# Mutating a minibinder against an archaeal FAD synthase

The target, FAD synthase from Archaea (possibly a single domain of it): MQTVMVAGTFDVLHKGHEFFLKEAKKHGTRLVVIVARDESVERFKGRKPLYSEQARVDALRKLGIADEAMLGHKGDIFEVIGEVKPDIICLGYDQRVGEEELAKELKRRNIPARVVRLPSHEPHIYKSSKLRPSSVP

The starting binder, 76 residues long: QLEEEEFSEEEKEKFAEILQELLKKDDYAKAAKLFEYFQERSDSLLEFIRKKMMESPESYERYKQLLFYYGFFNSQ

Computed backbone of the complex, before any changes:
């Protein structure tokens, strides 16, 4: 039994999200998706998501790829990580969490989880959309 | 980016000060944008920033909220 955890906002589900979840599921037998609370999204992005946190959870449950979808905690991702007790935490290619920094913090907290970064989902879309980060100050 | 930009010690200190002030004011939206800028330009600047934030427990806790929470939930 291998529990995989992913986290994200998942505001408007699209094929990129489906690919991400399917890739994460390949790493274990149980996939748990952590959904950001509305308050947390607003705090870090400066605006509320289009759909409420419960609607976003419900949409993930209807999608049927994850074994569990649940709300995160308001300010400490490590609280929900401690509750889920994942064996593997998967990061999307565009999630700005440093793998080494996360692994060090998990070890410091005595959380025995591996960190894995997943590949890009649709290369042709990213090539046509000017994906180079040099334009991001 | 293939190239890493060079920053003077004074410039690194100024960037750290700006980030600390944004985090102290709970302006995580602007702090996240500034942090993304650091990530794209210089690993040595990122390391300097990390060490500077670690100098106080309060500063480091706010920095960790930026580093991990925003990083997990910034995806579209």
């Amino acid at each position: 039994m291998q529990t995989v955890m992913v986290a994200g906002t998942f505001d408007v589900l699209h094929k990129g999200h489906e690919f991400f979840l399917k890739e994460a599921k390949k790493h274990g037998t149980r996939l748990v998706v952590i959904v950001a609370r509305d308050e947390s999204v607003e705090r870090f992005k400066g605006r509320k998501p289009l759909y409420s946190e419960q609607a976003r959870v419900d949409a993930l449950r209807k999608l049927g790829i994850a074994d569990e979808a649940m709300l995160g905690h308001k300010g400490d991702i490590f609280e929900v990580i401690g509750e889920v007790k994942p064996d593997i935490i998967c990061l999307g290619y565009d999630q700005r969490v440093g793998e080494e920094e996360l692994a060090k913090e998990l070890k410091r907290r005595n959380i025995p989880a591996r960190v894995v970064r997943l590949p890009s989902h649709e290369p042709h879309i990213y090539k046509s959309s000017k994906l180079r980060p040099s334009s991001v100050p | 980016q293939l190239e890493e930009e060079e920053f003077s010690e004074e410039e690194k200190e100024k960037f750290a000060e700006i980030l600390q002030e944004l985090l102290k004011k709970d302006d995580y939206a602007k702090a996240a944008k500034l942090f993304e800028y650091f990530q794209e330009r210089s690993d040595s600047l990122l390391e300097f920033i990390r060490k500077k934030m670690m100098e106080s427990p309060e500063s480091y806790e706010r920095y960790k909220q930026l580093l991990f929470y925003y990083g997990f939930f910034n995806s579209q």

The binder met the target mainly through its fourth helix. Binder F72 and F73 reached a hydrophobic pocket lined by target A7, A36, I77, I89 and L91. One flank of the site was a target helix bearing S40, R43 and F44, and another was an acidic helix bearing E101 and E105.

All structures and effects on binding were computed with a structure prediction model, and none was measured. In each step, a script mutated the best binder so far, called the reference.

## Step 1: Y69->F

Binder Y69 lay against target S40, F44 and G75 and hydrogen-bonded to S40. Removing its hydroxyl was predicted to strengthen binding, and this design became the reference. F69 gave up the hydrogen bond and rested on target S40, V41 and F44, a largely nonpolar patch that probably suited a plain ring better.

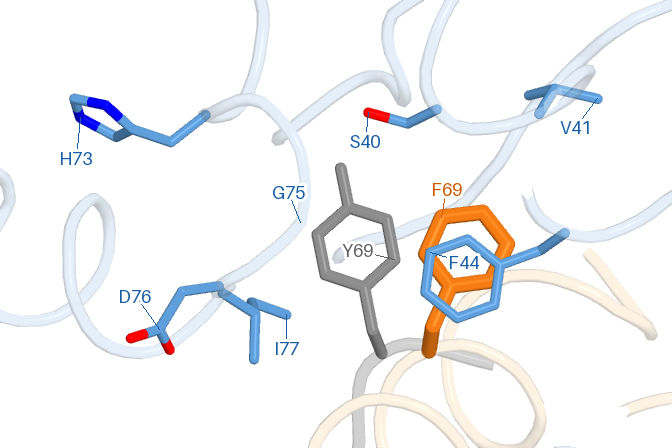
Y69->F beside target S40, V41, F44 and G75, with the old side chain in gray, the new one in orange and target residues in blue. Dashes in these pictures mark polar contacts in a single prediction; the text counts only contacts that most of the models share.

## Step 2: Q65->E

Binder Q65 only grazed target R43 and F44. With glutamate in its place, predicted affinity was about the same, and the reference stood. E65 formed a salt bridge with target R43, whose benefit may have been offset by the cost of desolvating two charges.

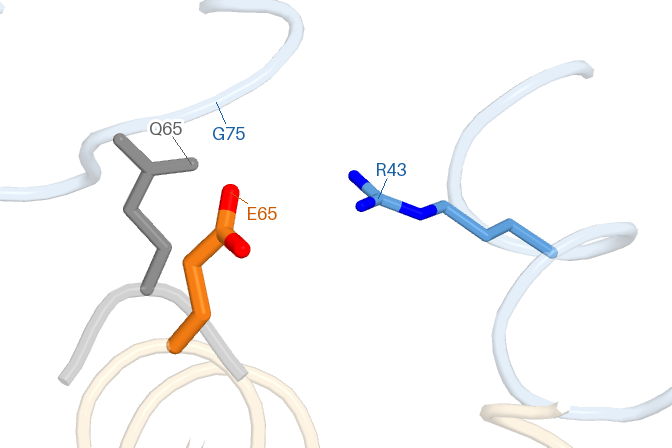
Q65->E with target R43 and G75.

## Step 3: Y28->V

Y28, in the binder's second helix, leaned on target R43 and F44. Valine was predicted to weaken binding and was not kept. It touched the same two residues, but a short, branched side chain presumably covered them less fully than an aromatic ring.

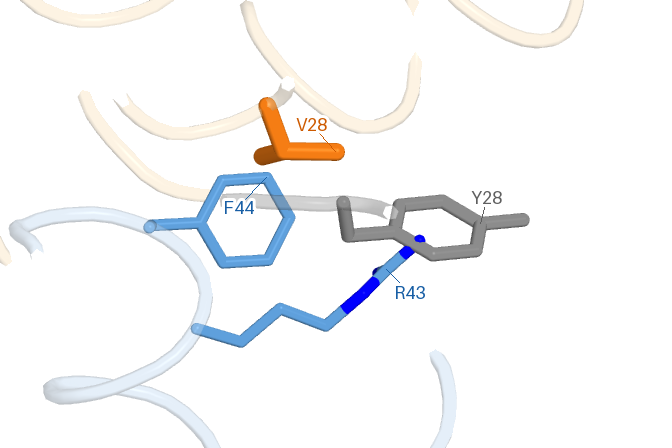
Y28->V next to target R43 and F44.

## Step 4: D26->N

Binder D26 sat in a loop, in marginal contact with target R43. Its neutral counterpart, asparagine, was inferior by the score, so aspartate stayed. N26 had no lasting contact with the target, although binder G71 gained a backbone hydrogen bond to target R96. The negative charge may have attracted R43 even without a close salt bridge.

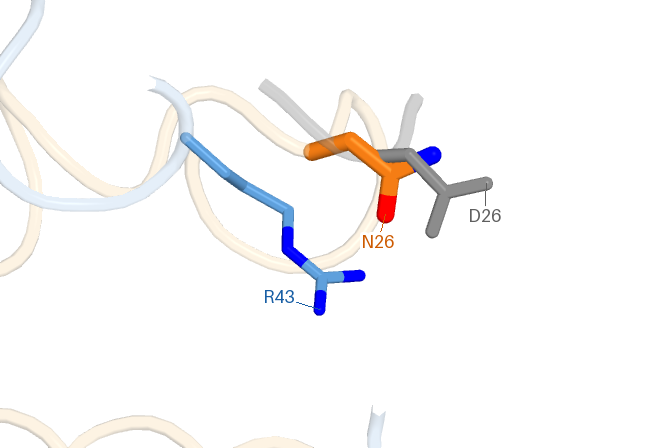
D26->N shown with target R43.

## Step 5: F69->I

Binder F69 covered target S40, V41 and F44. Predicted affinity decreased with isoleucine, and the mutation was dropped. I69 reached only F44, and binder F73 lost contact with target I77. New contacts elsewhere, including a salt bridge from binder E40 to target R96, apparently could not replace the ring's broad packing.

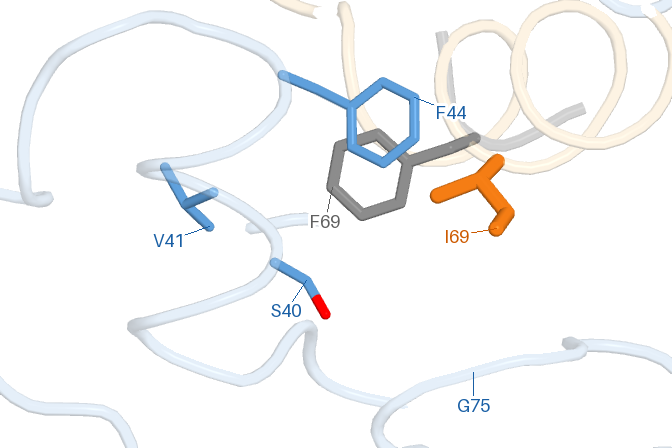
F69->I among target S40, V41, F44 and G75.

## Step 6: E61->A

E61, on the binder's fourth helix, brushed target R108. Trimming it to alanine left predicted binding essentially unchanged, and the reference was retained. A61 made no persistent target contact, which suggested that the glutamate had contributed little.

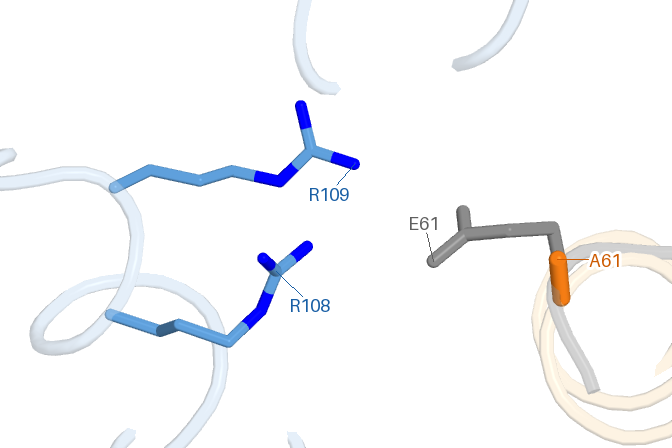
E61->A with target R108 and R109.

## Step 7: G71->I

Binder G71, lacking a side chain, made only faint contact with target Q95, R96 and V97. Isoleucine was predicted to boost binding and was carried forward. I71 settled against target L91, G98 and L102. Binder F35 and L46 now met target V97, and binder R50 paired with target E100, while a few contacts lapsed, including that of binder Q39 with target R96. The side chain probably filled a vacant hydrophobic space, and replacing glycine may also have steadied the helix.

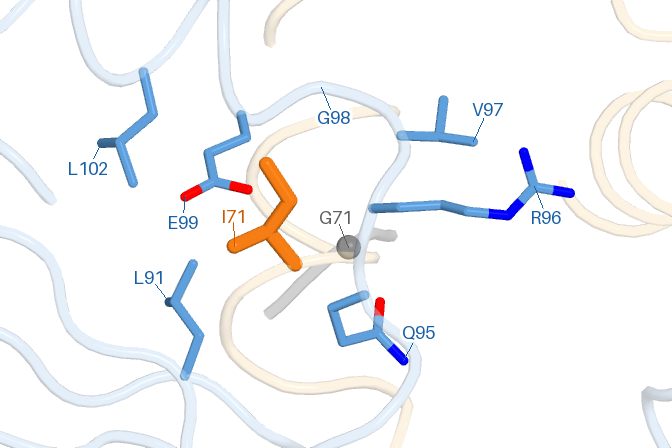
G71->I amid target L91, Q95, R96, V97, G98 and L102.

## Step 8: L67->R

Binder L67 rested on target G98 and E101. Arginine was predicted to diminish binding, so leucine remained. R67 formed a salt bridge with target E101, but the one between binder R50 and target E100 disappeared, as did the contact of binder F35 with target V97 and a backbone hydrogen bond from binder A29 to target R43. The new ion pair seems to have cost more than it supplied.

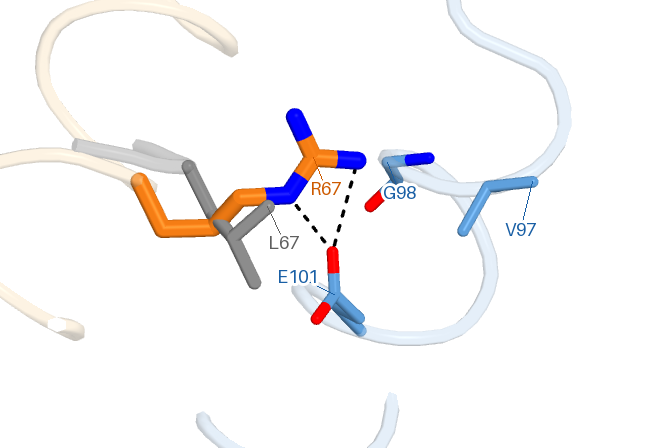
L67->R beside target V97, G98 and E101.

## Step 9: S59->D and Q65->E

Binder S59 had no regular partner on the target, while binder Q65 by now hydrogen-bonded to target R43. The double mutant was about level with the reference by the score, and neither change was adopted. D59 stayed out of contact, and E65 again formed a salt bridge with R43. As in step 2, a charge here appeared to offer no advantage over the amide.

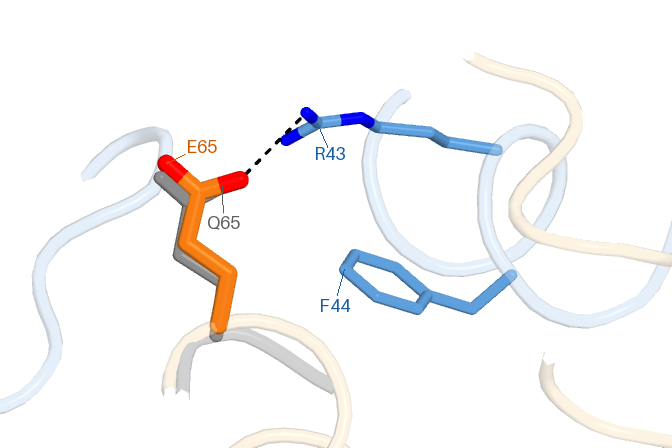
Q65->E near target R43 and F44.

## Step 10: L67->V

Binder L67, still against target G98 and E101, was next shortened to valine. Predicted affinity hardly moved, and the reference kept leucine. V67 touched G98 but no longer E101. Together with step 8, this suggested that the position tolerated a smaller nonpolar group more readily than a long, charged one.

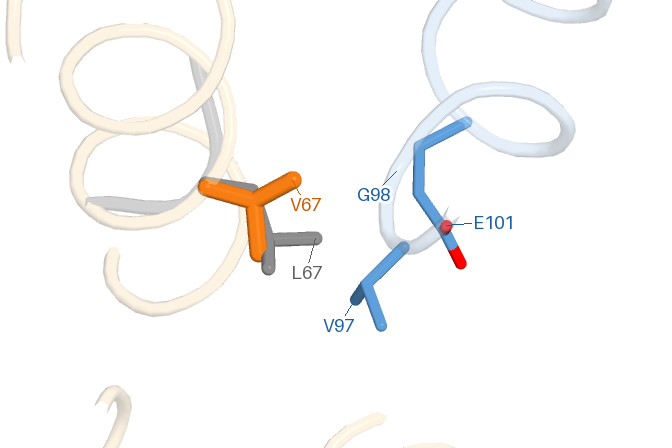
L67->V with target V97, G98 and E101.

## Step 11: F73->Y

Binder F73 nestled among target A7, G8, I34, A36 and I77, with a backbone hydrogen bond to target T9. Tyrosine made no appreciable difference to predicted binding and was not taken up. Y73 kept all these contacts and added a backbone-to-backbone bond with T9, while binder L46 lost target V97 and binder F69 lost target S40. The shared ring probably did most of the work.

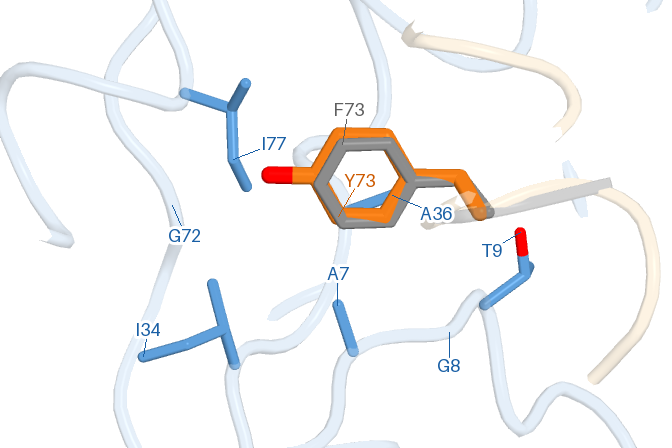
F73->Y among target A7, G8, T9, I34, A36 and I77.

## Step 12: F72->Y

The neighboring binder F72 was surrounded by target A7, I77, I81, I89, L91 and L102, and its backbone bonded to that of target G8. Adding a hydroxyl was predicted to weaken binding greatly, and phenylalanine was retained. Y72 kept the backbone bond, A7 and I77, but exchanged its other partners for target I34 and A36. This part of the pocket likely had neither room nor a polar partner for a hydroxyl, forcing the ring aside.

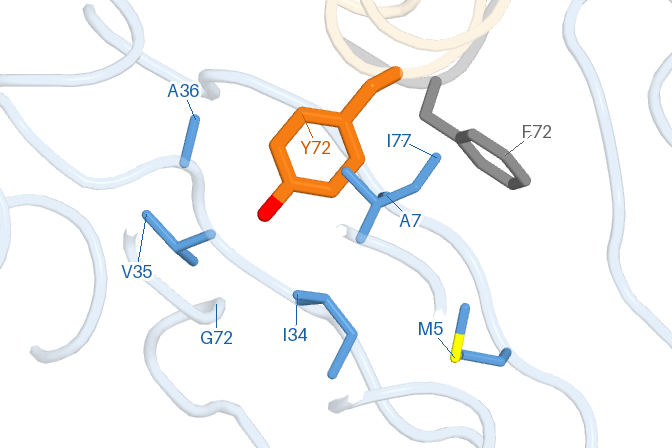
F72->Y with target M5, A7, I34, A36 and I77.

## Step 13: F69->L

At this stage binder F69 touched target S40, V41, F44 and K45. The leucine variant was inferior by the score and was set aside. L69 contacted only F44, and the binder shifted on the target, so that its A32, Y70 and N74 met target F44 while its Y28 lost that contact. Leucine and isoleucine both fell short, suggesting that the patch called for a flat ring as well as hydrophobicity.

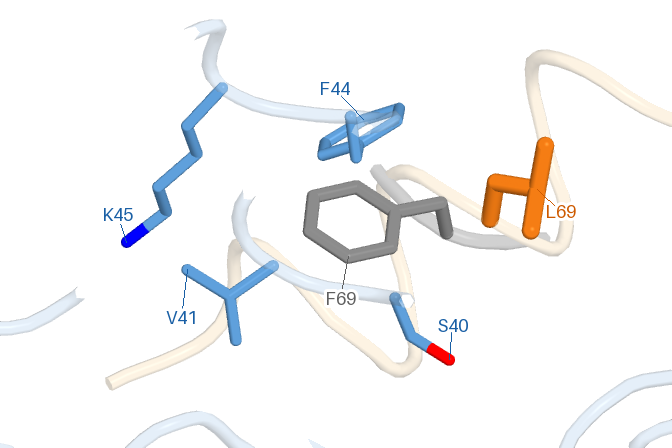
F69->L beside target S40, V41, F44 and K45.

## Step 14: F73->I

Binder F73, seated against target A7, G8, I34, A36 and I77, was replaced by isoleucine. Predicted affinity decreased sharply, and the reference was unchanged. I73 held its backbone bonding to target T9 but lay on target S40, V41 and F44. The binder moved, and its F69 lost target S40 and V41. A branched aliphatic side chain apparently could not fill the ring's place in the pocket.

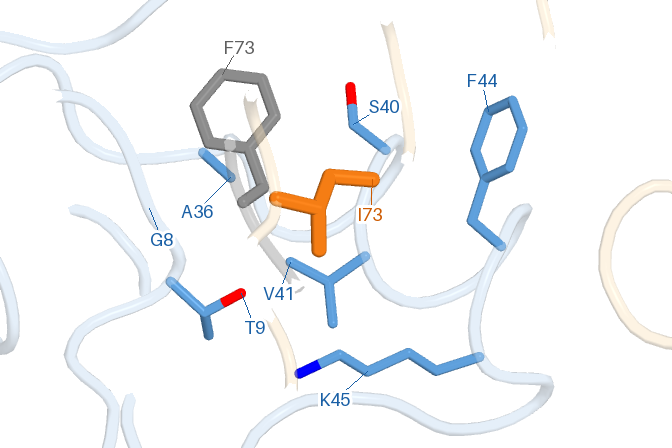
F73->I with target G8, T9, A36, S40, V41 and F44.

## Step 15: Q1->S and A32->N

Binder Q1 made no sustained target contact, and A32, in the binder's second helix, only skimmed target F44. The double mutant was superior by the score and became the reference. S1 remained free, whereas N32 hydrogen-bonded to the backbone of target F44. Elsewhere, binder F7 met target K130, binder E11 and K14 met target P133, and binder I71 lost target L91. The new hydrogen bond was a plausible contributor, but neither mutation was tested alone, so the credit could not be assigned.

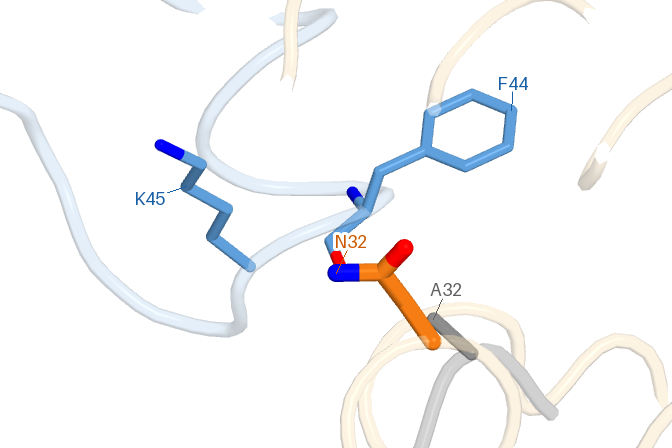
A32->N next to target F44 and K45.

## Step 16: I71->F

In the new reference, binder I71 lay against target L102. Phenylalanine was predicted to diminish binding, so isoleucine stayed. F71 touched target L91 and G98 instead, while binder F69 lost target V41 and binder F72 lost target I89. The bulkier ring may have unseated its neighbors.

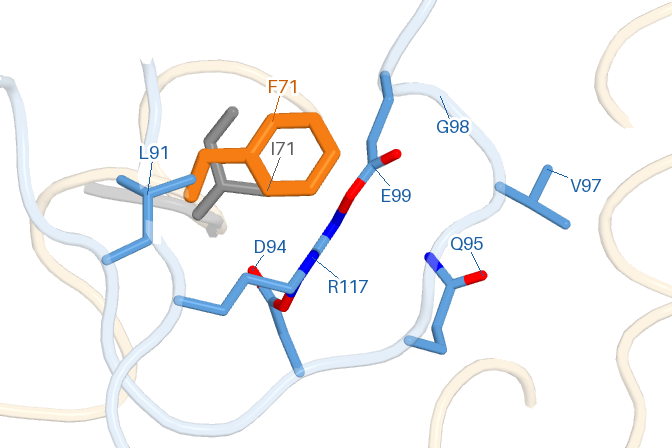
I71->F amid target L91, Q95, V97 and G98.

## Step 17: F73->V

Binder F73, still enclosed by target A7, G8, I34, A36 and I77, was changed to valine. This was predicted to weaken binding and was not kept. V73 preserved backbone bonding to target T9 and touched target A36, S40 and V41. The binder changed position, and its F7, E11 and K14 lost their contacts with target K130 and P133. As with isoleucine, the likely cause was an underfilled pocket.

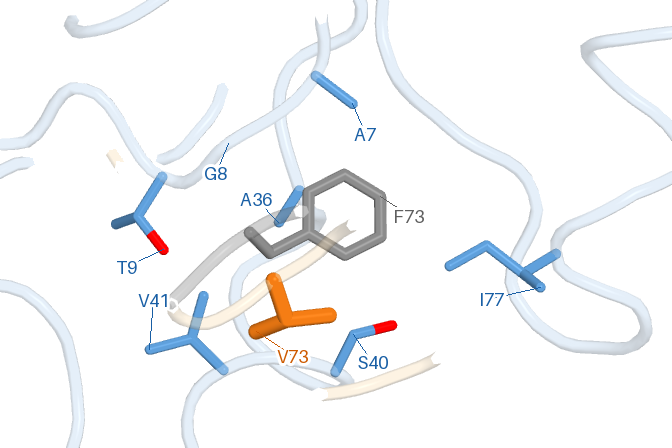
F73->V among target A7, T9, A36, S40, V41 and I77.

## The final design

The best design overall came from step 15: SLEEEEFSEEEKEKFAEILQELLKKDDYAKANKLFEYFQERSDSLLEFIRKKMMESPESYERYKQLLFFYIFFNSQ

It carried Q1->S, A32->N, Y69->F and G71->I. It was far superior to the starting binder by the score, and its interface was predicted with confidence.

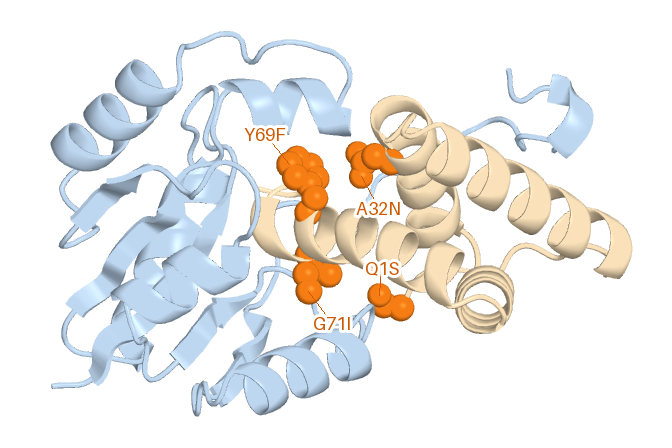
The whole final complex, with the target in pale blue, the binder in pale orange and the side chains that differ from the start as orange spheres.

## What this target wants from a binder

The predictions favored a hydrophobic cluster on the binder's fourth helix, anchored by two aromatic rings whose backbones bonded to target G8 and T9. At binder position 72 they strongly preferred phenylalanine to tyrosine, whereas position 73 accepted either ring but neither isoleucine nor valine. Position 69 did best with phenylalanine spread across target S40, V41 and F44. Position 71 did best with isoleucine, a medium-sized nonpolar side chain, beside target L102.

Around this core, the predictions favored keeping the binder's aromatic Y28 and acidic D26 near target R43, and leucine or valine at binder position 67. Binder N32, bonded to the backbone of target F44, was favored in combination with S1. New salt bridges from binder positions 65 and 67 brought no predicted gain, and arginine at 67 was a liability. By the score, the changes most to be avoided were a hydroxyl on the ring at binder position 72 and the loss of a ring at 73, followed by aliphatic replacements at 69 or 28 and excess bulk at 71.